Designing an antibody Fv against a molybdopterin synthase sulfur carrier subunit

This site posed a mixed chemical problem: it combined largely nonpolar strands, a helical stretch bearing an arginine, and a glycine-rich C-terminal tail with few side chains to hold. The target was the sulfur carrier subunit of molybdopterin synthase from Gammaproteobacteria.

Target sequence: MEIQFYGVLQEVAGKRSTSFPLEEPTALVEVLERLQEQLPGLAAHMPRLACAIDDEIVPRTHTIEPGATLALLPPVSGG

Starting Fv: VH: EVQLVESGGGLVQPGGSLRLSCAASGFTFSDYSMNWVRQAPGKGLEWVSYIDDIDGSTYYADSVKGRFTISRDNAKNSLYLQMNSLRAEDTAVYYCARAEFYIDDDGQAIVYDYWGQGTLVTVSS VL: DIVMTQSPLSLPVTPGEPASISCRSSQSLQFFPGIYTLDWYLQKPGQSPQLLIYLASNRLSGVPDRFSGSGSGTDFTLKISRVEAEDVGVYYCMQDLGRMTFGQGTRLEIK

The predicted pose of the binder on its target:
Amino acid sequence: MEIQFYGVLQEVAGKRSTSFPLEEPTALVEVLERLQEQLPGLAAHMPRLACAIDDEIVPRTHTIEPGATLALLPPVSGG
Amino acid sequence: EVQLVESGGGLVQPGGSLRLSCAASGFTFSDYSMNWVRQAPGKGLEWVSYIDDIDGSTYYADSVKGRFTISRDNAKNSLYLQMNSLRAEDTAVYYCARAEFYIDDDGQAIVYDYWGQGTLVTVSS
Amino acid sequence: DIVMTQSPLSLPVTPGEPASISCRSSQSLQFFPGIYTLDWYLQKPGQSPQLLIYLASNRLSGVPDRFSGSGSGTDFTLKISRVEAEDVGVYYCMQDLGRMTFGQGTRLEIK
Repeated sequence: MEIQFYGVLQEVAGKRSTSFPLEEPTALVEVLERLQEQLPGLAAHMPRLACAIDDEIVPRTHTIEPGATLALLPPVSGG
Repeated sequence: EVQLVESGGGLVQPGGSLRLSCAASGFTFSDYSMNWVRQAPGKGLEWVSYIDDIDGSTYYADSVKGRFTISRDNAKNSLYLQMNSLRAEDTAVYYCARAEFYIDDDGQAIVYDYWGQGTLVTVSS
Repeated sequence: DIVMTQSPLSLPVTPGEPASISCRSSQSLQFFPGIYTLDWYLQKPGQSPQLLIYLASNRLSGVPDRFSGSGSGTDFTLKISRVEAEDVGVYYCMQDLGRMTFGQGTRLEIK
């Protein structure tokens, strides 16, 4: 799958997107936990981070398929 | 009830300094980025400065860069603007503002838009 | 910086008639597909700015439904279907995709 970083998250991750291999359908909660392990700077952003799959906002209880695209949306506050 | 209260404005000569304060209450101040926005008499709104809640990064309008310093004290729920080398064009009402949105886990947009009442800074000979 | 251009800058209106305010940005305000970081504020005489419309088209709770926002990309519009005396003030569009920037303001007055 692919993870796309929006806003300030691009600076936190150092890139606009990353490949994130999944072998099977996985809950977003678990994907975010694994992603934080790879990118510890994301931990401070997680409480107000939104998730979108294929341009549709979804809750973190949602299950994501191995071939999907996950967008991570931080708060917007200018600056 | 969210409240933002500015203070520290007044009359100052060109080249002088002032320190503005903004006291915040009714929300977890440390969780939010903050802005200063100003409005010259009879004129529009102009963004002045921003401080991030997570890494403390600061940003400034070109017109104030090098002269103004934004800071925060999370233990005191307070935002500050140190203004040095003041000029006549800095004469304005200064607002502190919390203006942001995010999308919660249920997919709903949550908007935070709160402004103080403003404090007047007059820079005049 | 993203430049915000409003028109008209002065808007005399007869009570009960519609009003329309245009805002154009120097670049797209798209944060995410379908989400534009364009807000509308009203500043009444002697008051702080107050939010009316956020993300181009969403009315803030408590804002009368005679106010509506529309637009996408770089072109946005605020409409008031029937202007009332309490609507007098200066209207600003604002974007915060980048540094927070405002339009010049549109002064709405009763004629």

All structures and binding changes here were predicted by computer, and none was measured in the lab. Antibody residues are marked VH or VL and numbered sequentially along each chain, while unmarked residues belong to the target. Each candidate was compared with the parent sequence, meaning the best design up to that point.

Candidate 1 was VH S33N+F101I with VL F31W. VH S33 had grazed S77, VH F101 had rested on V76 and shared a backbone hydrogen bond with it, and VL F31 had covered Y6, L73 and V76. Predicted binding was much weaker. VH I101 kept its contacts, but VL W31 traded Y6 and L73 for P74, and VH Y50 lost a hydrogen bond to S77. The larger ring may have fitted the strands poorly, though it was not tested alone.

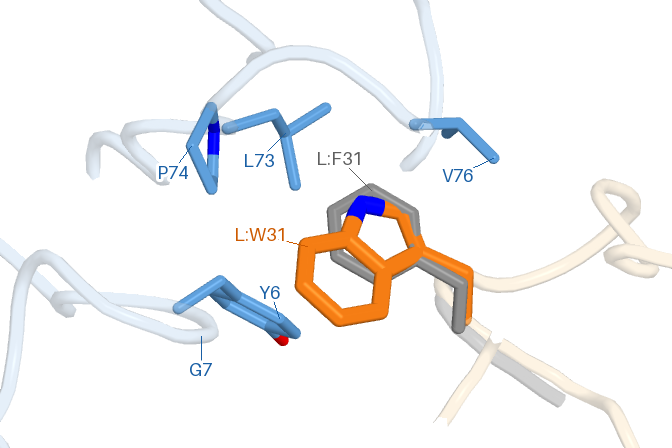
VL F31W near Y6, L73, P74 and V76, with the old side chain gray, the new one orange and target residues blue. Only one of the repeated predictions is pictured each time, with dashes for its possible hydrogen bonds; a bond that most other predictions lack is treated as absent in the text.

Candidate 2 combined VH F101H+I110T with VL T37V. VH F101 had held V76, VL T37 had only brushed it, and VH I110 had lacked a consistent partner. Computed binding fell sharply. The complex could not be placed reliably, so there were no contacts to explain why.

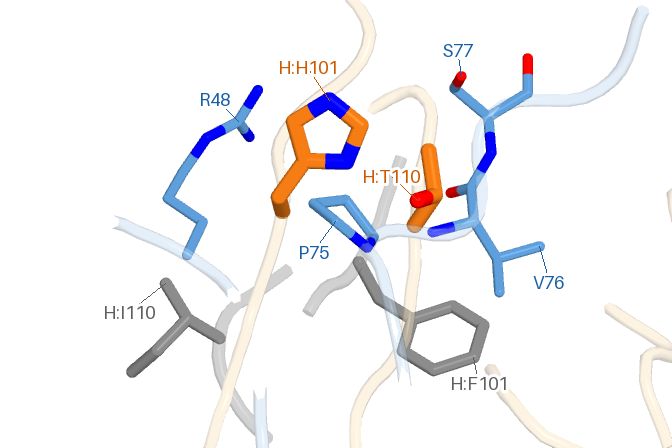
VH F101H+I110T overlaid on the parent's pose, near R48, P75, V76 and S77.

Candidate 3 carried only VL G98Y, at a CDR-L3 glycine that had skimmed G78 and G79. The predicted effect was positive, and this became the parent sequence. The tyrosine made no lasting target contact, leaving the gain unexplained, although replacing a flexible glycine may have steadied the loop.

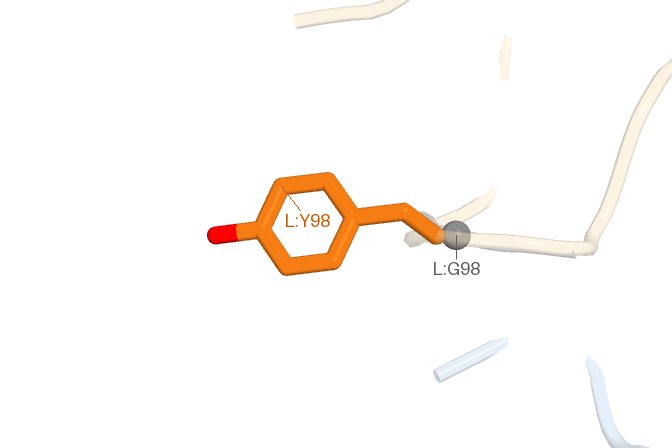
VL G98Y, with no target residue close enough to draw.

Candidate 4 was VH F101H+I103V with VL T37V. VH F101 had lain against V76, VH I103 against A50 and I57, and VL T37 just within reach of V76. Predicted binding was essentially unchanged, and the parent was kept. VH H101 retained the backbone hydrogen bond but lost the packing, and VH V103 gave up A50. Meanwhile VL V37 settled against V76, VH E100 reached P75, and VL F31 added G7 and P74, so gains and losses plausibly cancelled.

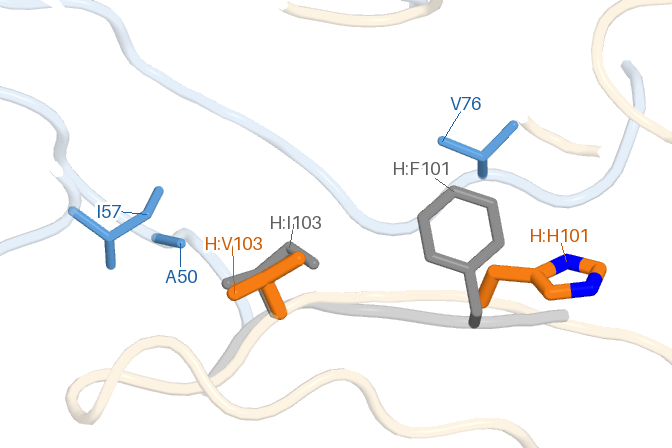
VH I103V+F101H with A50, I57 and V76.

Candidate 5 joined VH I110T to VL L60Y+M100P. Of the old residues, only VL M100 had reached the target, faintly, at G78. This was a far poorer predicted binder, with no dependable binding geometry. Proline might have distorted CDR-L3, but the mutations' effects could not be separated.

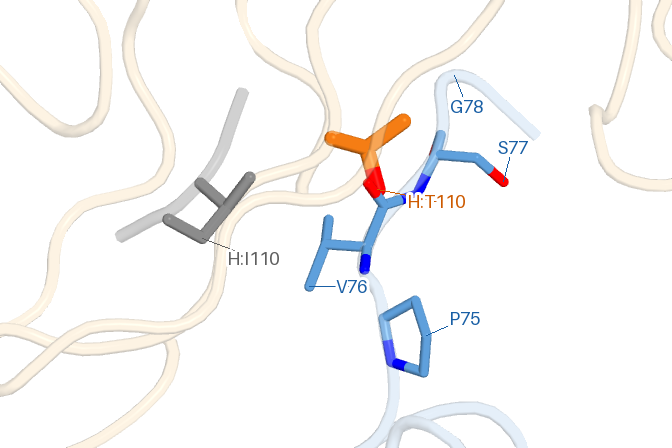
VH I110T overlaid on the parent's pose, beside P75 through G78.

Candidate 6 was VH Q108P+I110T with VL F31Y. Neither CDR-H3 residue had engaged the target consistently, while VL F31 had covered Y6, L73 and V76. Computed binding went up, making this the new parent. In a shifted pose, VH P108 nestled against A50, L73, P74 and P75, VH T110 hydrogen bonded to the V76 backbone, and VL Y31 kept the ring's contacts while bonding to the P74 backbone. VH I54 and VH F101 closed on R48, which lost its contact with VH Y32 and its salt bridge to VH E100. Hydroxyls suit a tail with exposed backbone, and together with the proline's packing they probably outweighed the losses. VH I110T had also appeared in two rejected candidates, so the credit belonged to the combination.

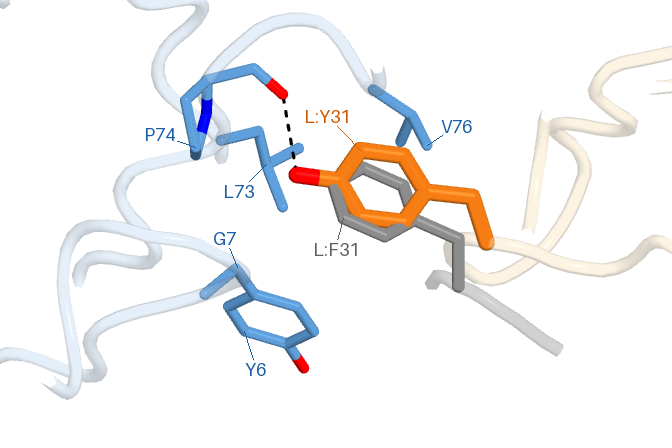
VL F31Y with Y6, G7, L73, P74 and V76.

Candidate 7 paired VH P108R with VL D96S+L97G. The proline had sat against A50 and L73 through P75, whereas both VL residues had only skirted the tail. The predicted effect was strongly negative. VH R108 found no stable partner, and the pose moved, taking VH I54 and VH F101 off R48. A backbone hydrogen bond from VL S96 to G78 and the restored VH E100 salt bridge did not compensate. A long, charged side chain was probably ill suited to the proline's nonpolar patch.

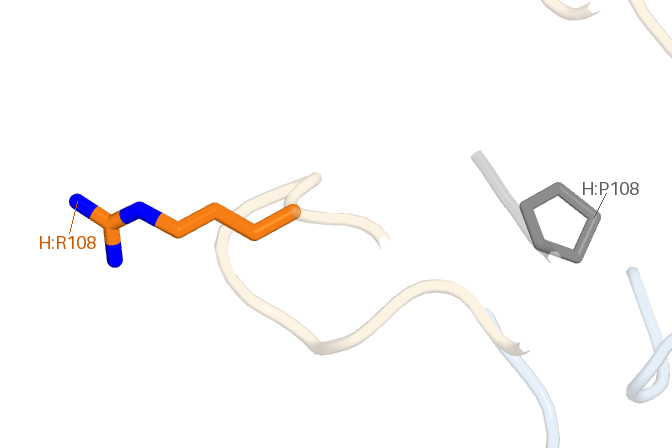
VH P108R with the parent overlaid on the new pose and no target residue close enough to draw.

Candidate 8 was VH F101W+P108W with VL L97Y. VH F101 had leaned on R48 and P75, VH P108 had occupied its nonpolar patch, and VL L97 had grazed V76. Predicted binding weakened greatly. The tryptophans kept most of the old contacts, but VH W108 missed L73, and VH I103 came away from R48, L49 and A50. The added bulk may have pried part of CDR-H3 off the surface.

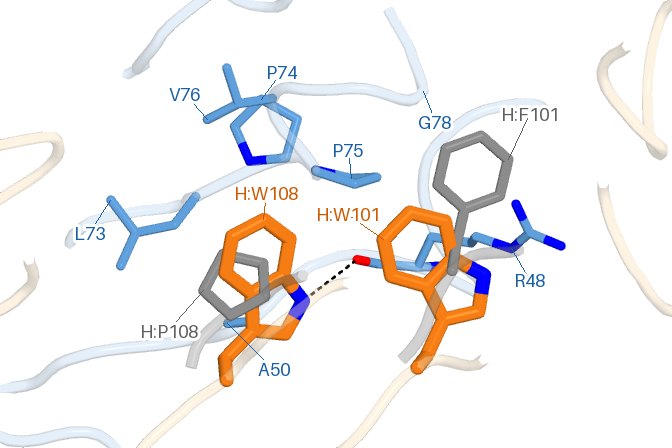
VH P108W+F101W with R48, A50 and L73 through V76.

Candidate 9 combined VH F101I+I103V with VL Y31F. VH F101 had touched R48 and P75, VH I103 had spanned R48 through A50, and VL Y31 had covered Y6, L73 and V76 while bonding to P74. Computed binding went down. VH I101 kept its partners, VH V103 lost L49, and VL F31 lost Y6 and the hydrogen bond. That suggested a role for the tyrosine hydroxyl without isolating it.

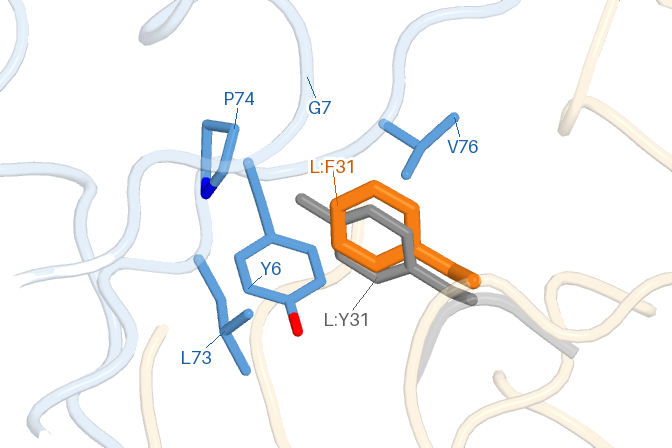
VL Y31F beside Y6, L73, P74 and V76.

Candidate 10 was VH I103V+D106S with VL T37V. VH I103 had lain along R48, L49 and A50, VH D106 had made no regular contact, and VL T37 had pressed on V76. It was a better predicted binder and took over as parent. VH V103 kept the same partners, neither VH S106 nor VL V37 engaged the target steadily, and VH T110 gained contact with S77. These small changes did not clearly explain the improvement.

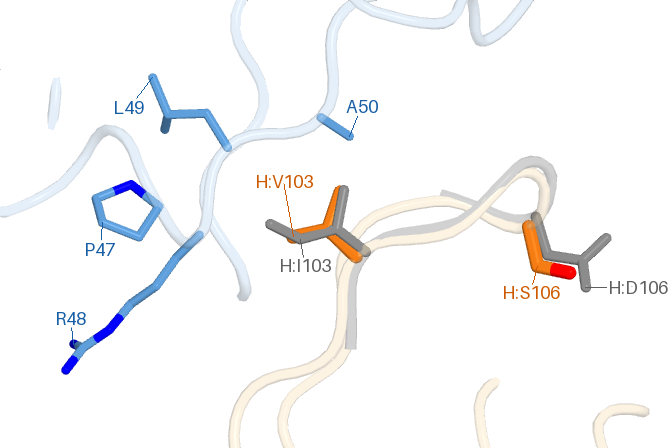
VH I103V+D106S with P47, R48, L49 and A50.

Candidate 11 made the single mutation VH I54T in CDR-H2, where isoleucine had covered A44, H45 and R48 on the helix. Predicted binding was weaker. Threonine only brushed A44 and R48, suggesting that this position needed more nonpolar reach than the shorter, polar residue offered.

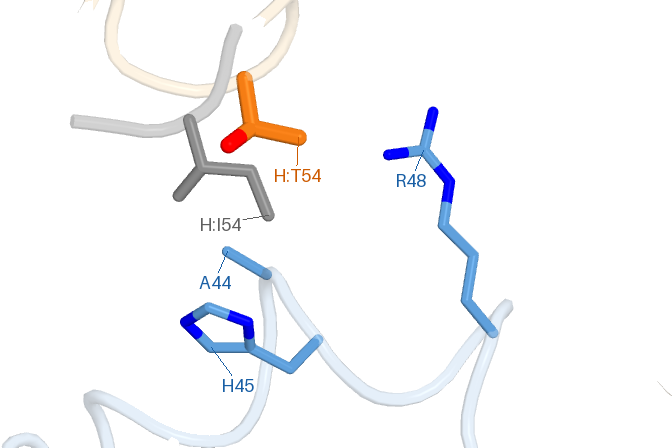
VH I54T with A44, H45 and R48.

Candidate 12 joined VH T110Y to VL Y31L+L97S. VH T110 had bonded to the V76 backbone and touched S77, VL Y31 had engaged Y6, L73, P74 and V76, and VL L97 had skimmed V76. Computed binding dropped steeply. VH Y110 lay along P75 through S77 and hydrogen bonded to R48 instead, while VL L31 kept only V76. Losing the hydrogen bonds to the tail backbone, along with the strand contacts, was a likely cause.

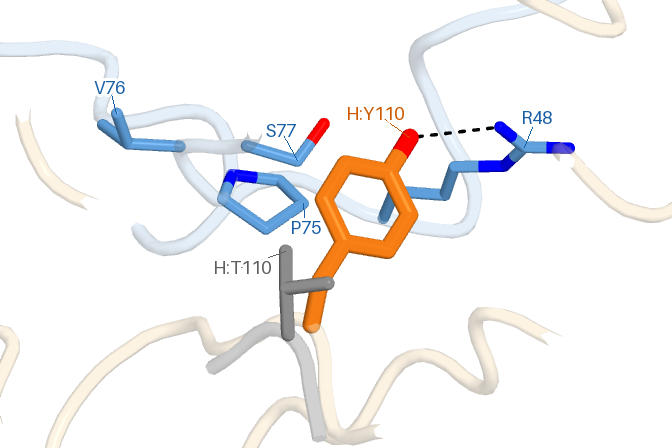
VH T110Y with R48, P75, V76 and S77.

Candidate 13 was VL F32V alone, replacing a CDR-L1 ring that had spread across Y6, A52, D55, A71 and L73. The predicted effect was negative. Valine reached only Y6 and L73, so being hydrophobic was apparently insufficient without the ring's breadth.

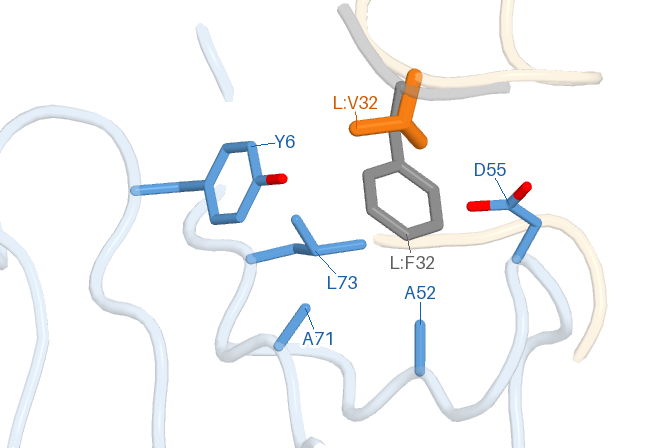
VL F32V with Y6, A52, D55, A71 and L73.

Candidate 14 changed its neighbor with VL Y31I. The tyrosine had rested on Y6, L73 and V76 and bonded to the P74 backbone. The result was a poorer predicted binder. Isoleucine, like leucine earlier, held only V76, presumably because it had neither the ring to reach the strands nor the hydroxyl for the backbone.

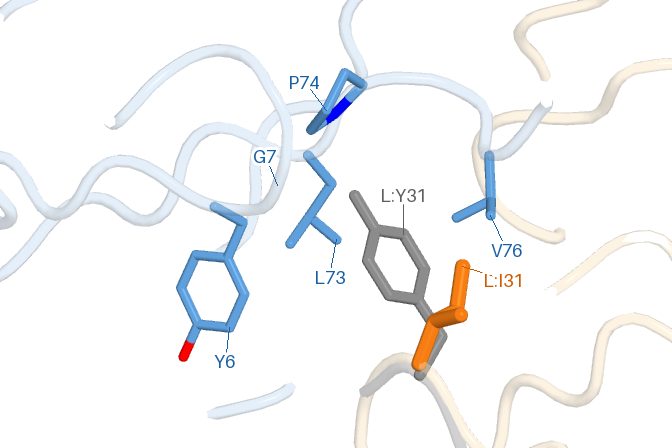
VL Y31I near Y6, L73, P74 and V76.

Candidate 15 was VH D104E+Y112F with VL L97M. All had made glancing contacts: VH D104 with I57, VH Y112 with S77 and G78, and VL L97 with V76. Computed binding declined. VH F112 no longer touched the tail consistently and the others stayed marginal, so the contacts offered little explanation.

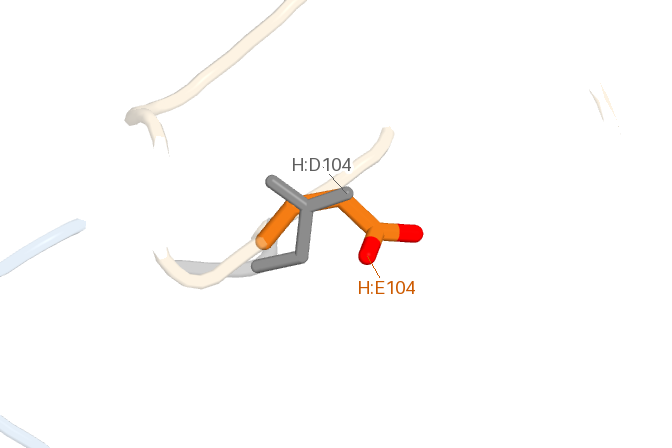
VH D104E, with no target residue near enough to show.

Candidate 16 combined VH Y112N with VL Y31G+I35E. VH Y112 had brushed the tail, VL Y31 had bridged strands and tail, and VL I35 had sat against I57. Predicted binding was far weaker, and no trustworthy pose emerged. Removing the CDR-L1 ring and putting a charge beside nonpolar I57 could both have contributed.

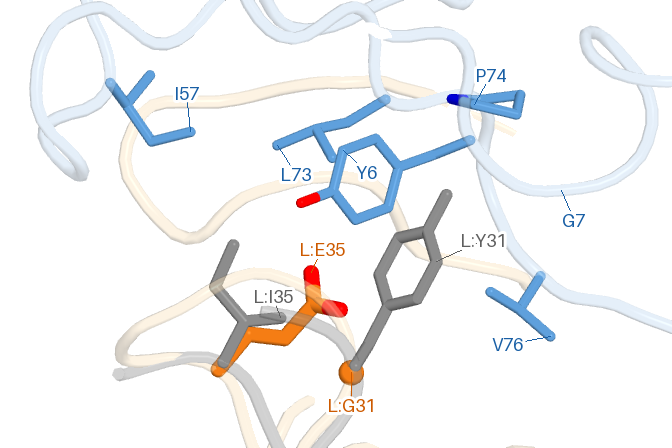
VL Y31G+I35E overlaid on the parent's pose, near Y6, I57, L73, P74 and V76.

Candidate 17 was VL I35A+L97F+M100F. VL I35 had contacted I57, while VL L97 and VL M100 had lightly met V76 and G78, respectively. The predicted effect was large and negative. VL F100 gained packing against S77 and G78, but VL A35 hardly reached I57, and S77 lost its hydrogen bond to VH Y50 and its contact with VH T110. The new ring may have disturbed the VH grip on the tail as alanine uncovered I57.

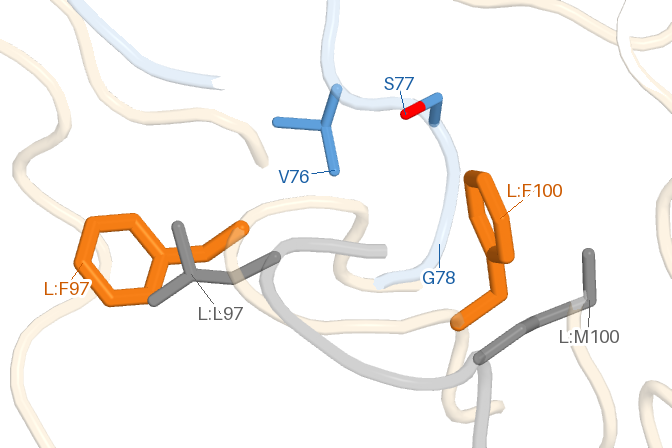
VL M100F+L97F with V76, S77 and G78.

Candidate 18 paired VH I54Q+A109D with VL D96N. VH I54 had covered A44, H45 and R48, VH A109 had grazed P75, and VL D96 had rested on S77. Computed binding went down a long way. VL N96 added a hydrogen bond to the G78 backbone, but VH Q54 only skimmed the helix, echoing threonine there. That loss, and the charge of VH D109 near nonpolar P75, were plausible costs.

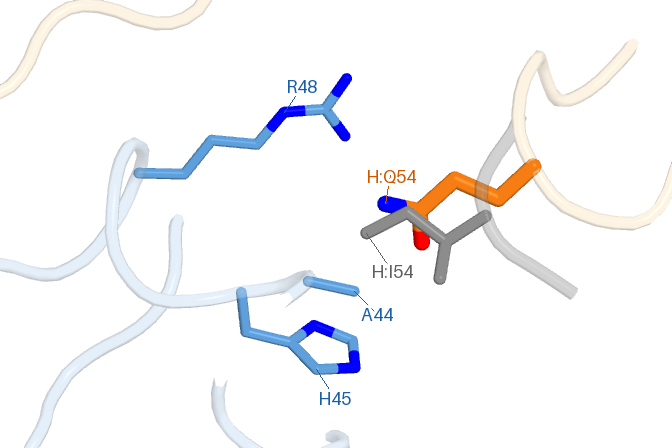
VH I54Q beside A44, H45 and R48.

The best design overall was candidate 10, carrying VH I103V+D106S+Q108P+I110T and VL F31Y+T37V+G98Y. Its predicted binding was far stronger than the starting Fv's, and its interface was modelled with confidence.

Final Fv: VH: EVQLVESGGGLVQPGGSLRLSCAASGFTFSDYSMNWVRQAPGKGLEWVSYIDDIDGSTYYADSVKGRFTISRDNAKNSLYLQMNSLRAEDTAVYYCARAEFYVDDSGPATVYDYWGQGTLVTVSS VL: DIVMTQSPLSLPVTPGEPASISCRSSQSLQYFPGIYVLDWYLQKPGQSPQLLIYLASNRLSGVPDRFSGSGSGTDFTLKISRVEAEDVGVYYCMQDLYRMTFGQGTRLEIK

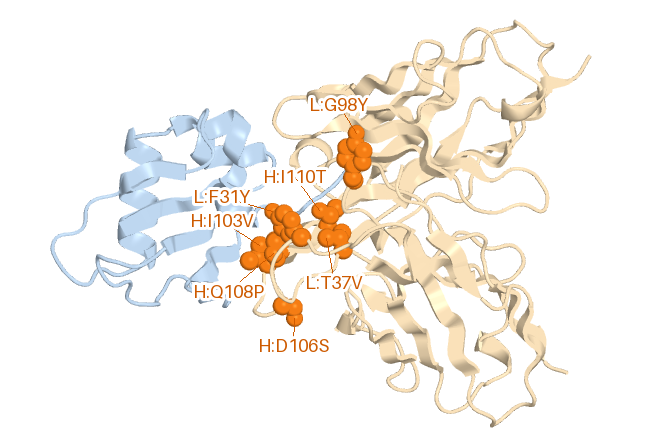
The whole final complex, with the target pale blue, the binder pale orange and side chains that differ from the start as orange spheres.

On the strands, the predictions favored aromatic rings from CDR-L1: a broad phenylalanine at VL 32, and a tyrosine at VL 31 that covered Y6 and L73 while bonding to the P74 backbone. On the helix, they favored a nonpolar isoleucine at VH 54. These positions had the clearest evidence, because each was mutated alone. Nearby, R48 was held by a VH D53 salt bridge and the VH D31 backbone, neither tested by mutation, and flanked by VH F101 and VH V103.

Along the tail, the predictions favored compact residues and hydroxyls, with VH P108 against A50 and L73 through P75, VH T110 bonding to the V76 backbone, and VH Y50 bonding to S77. They also favored tyrosine over glycine at VL 98, despite its lack of steady contact. They argued against aliphatic replacements for the CDR-L1 rings and against polar residues at VH 54. Less certainly, since these came in combinations, they argued against charge or bulk at VH 108, a small or charged residue at VL 35, and extra rings crowded around the tail.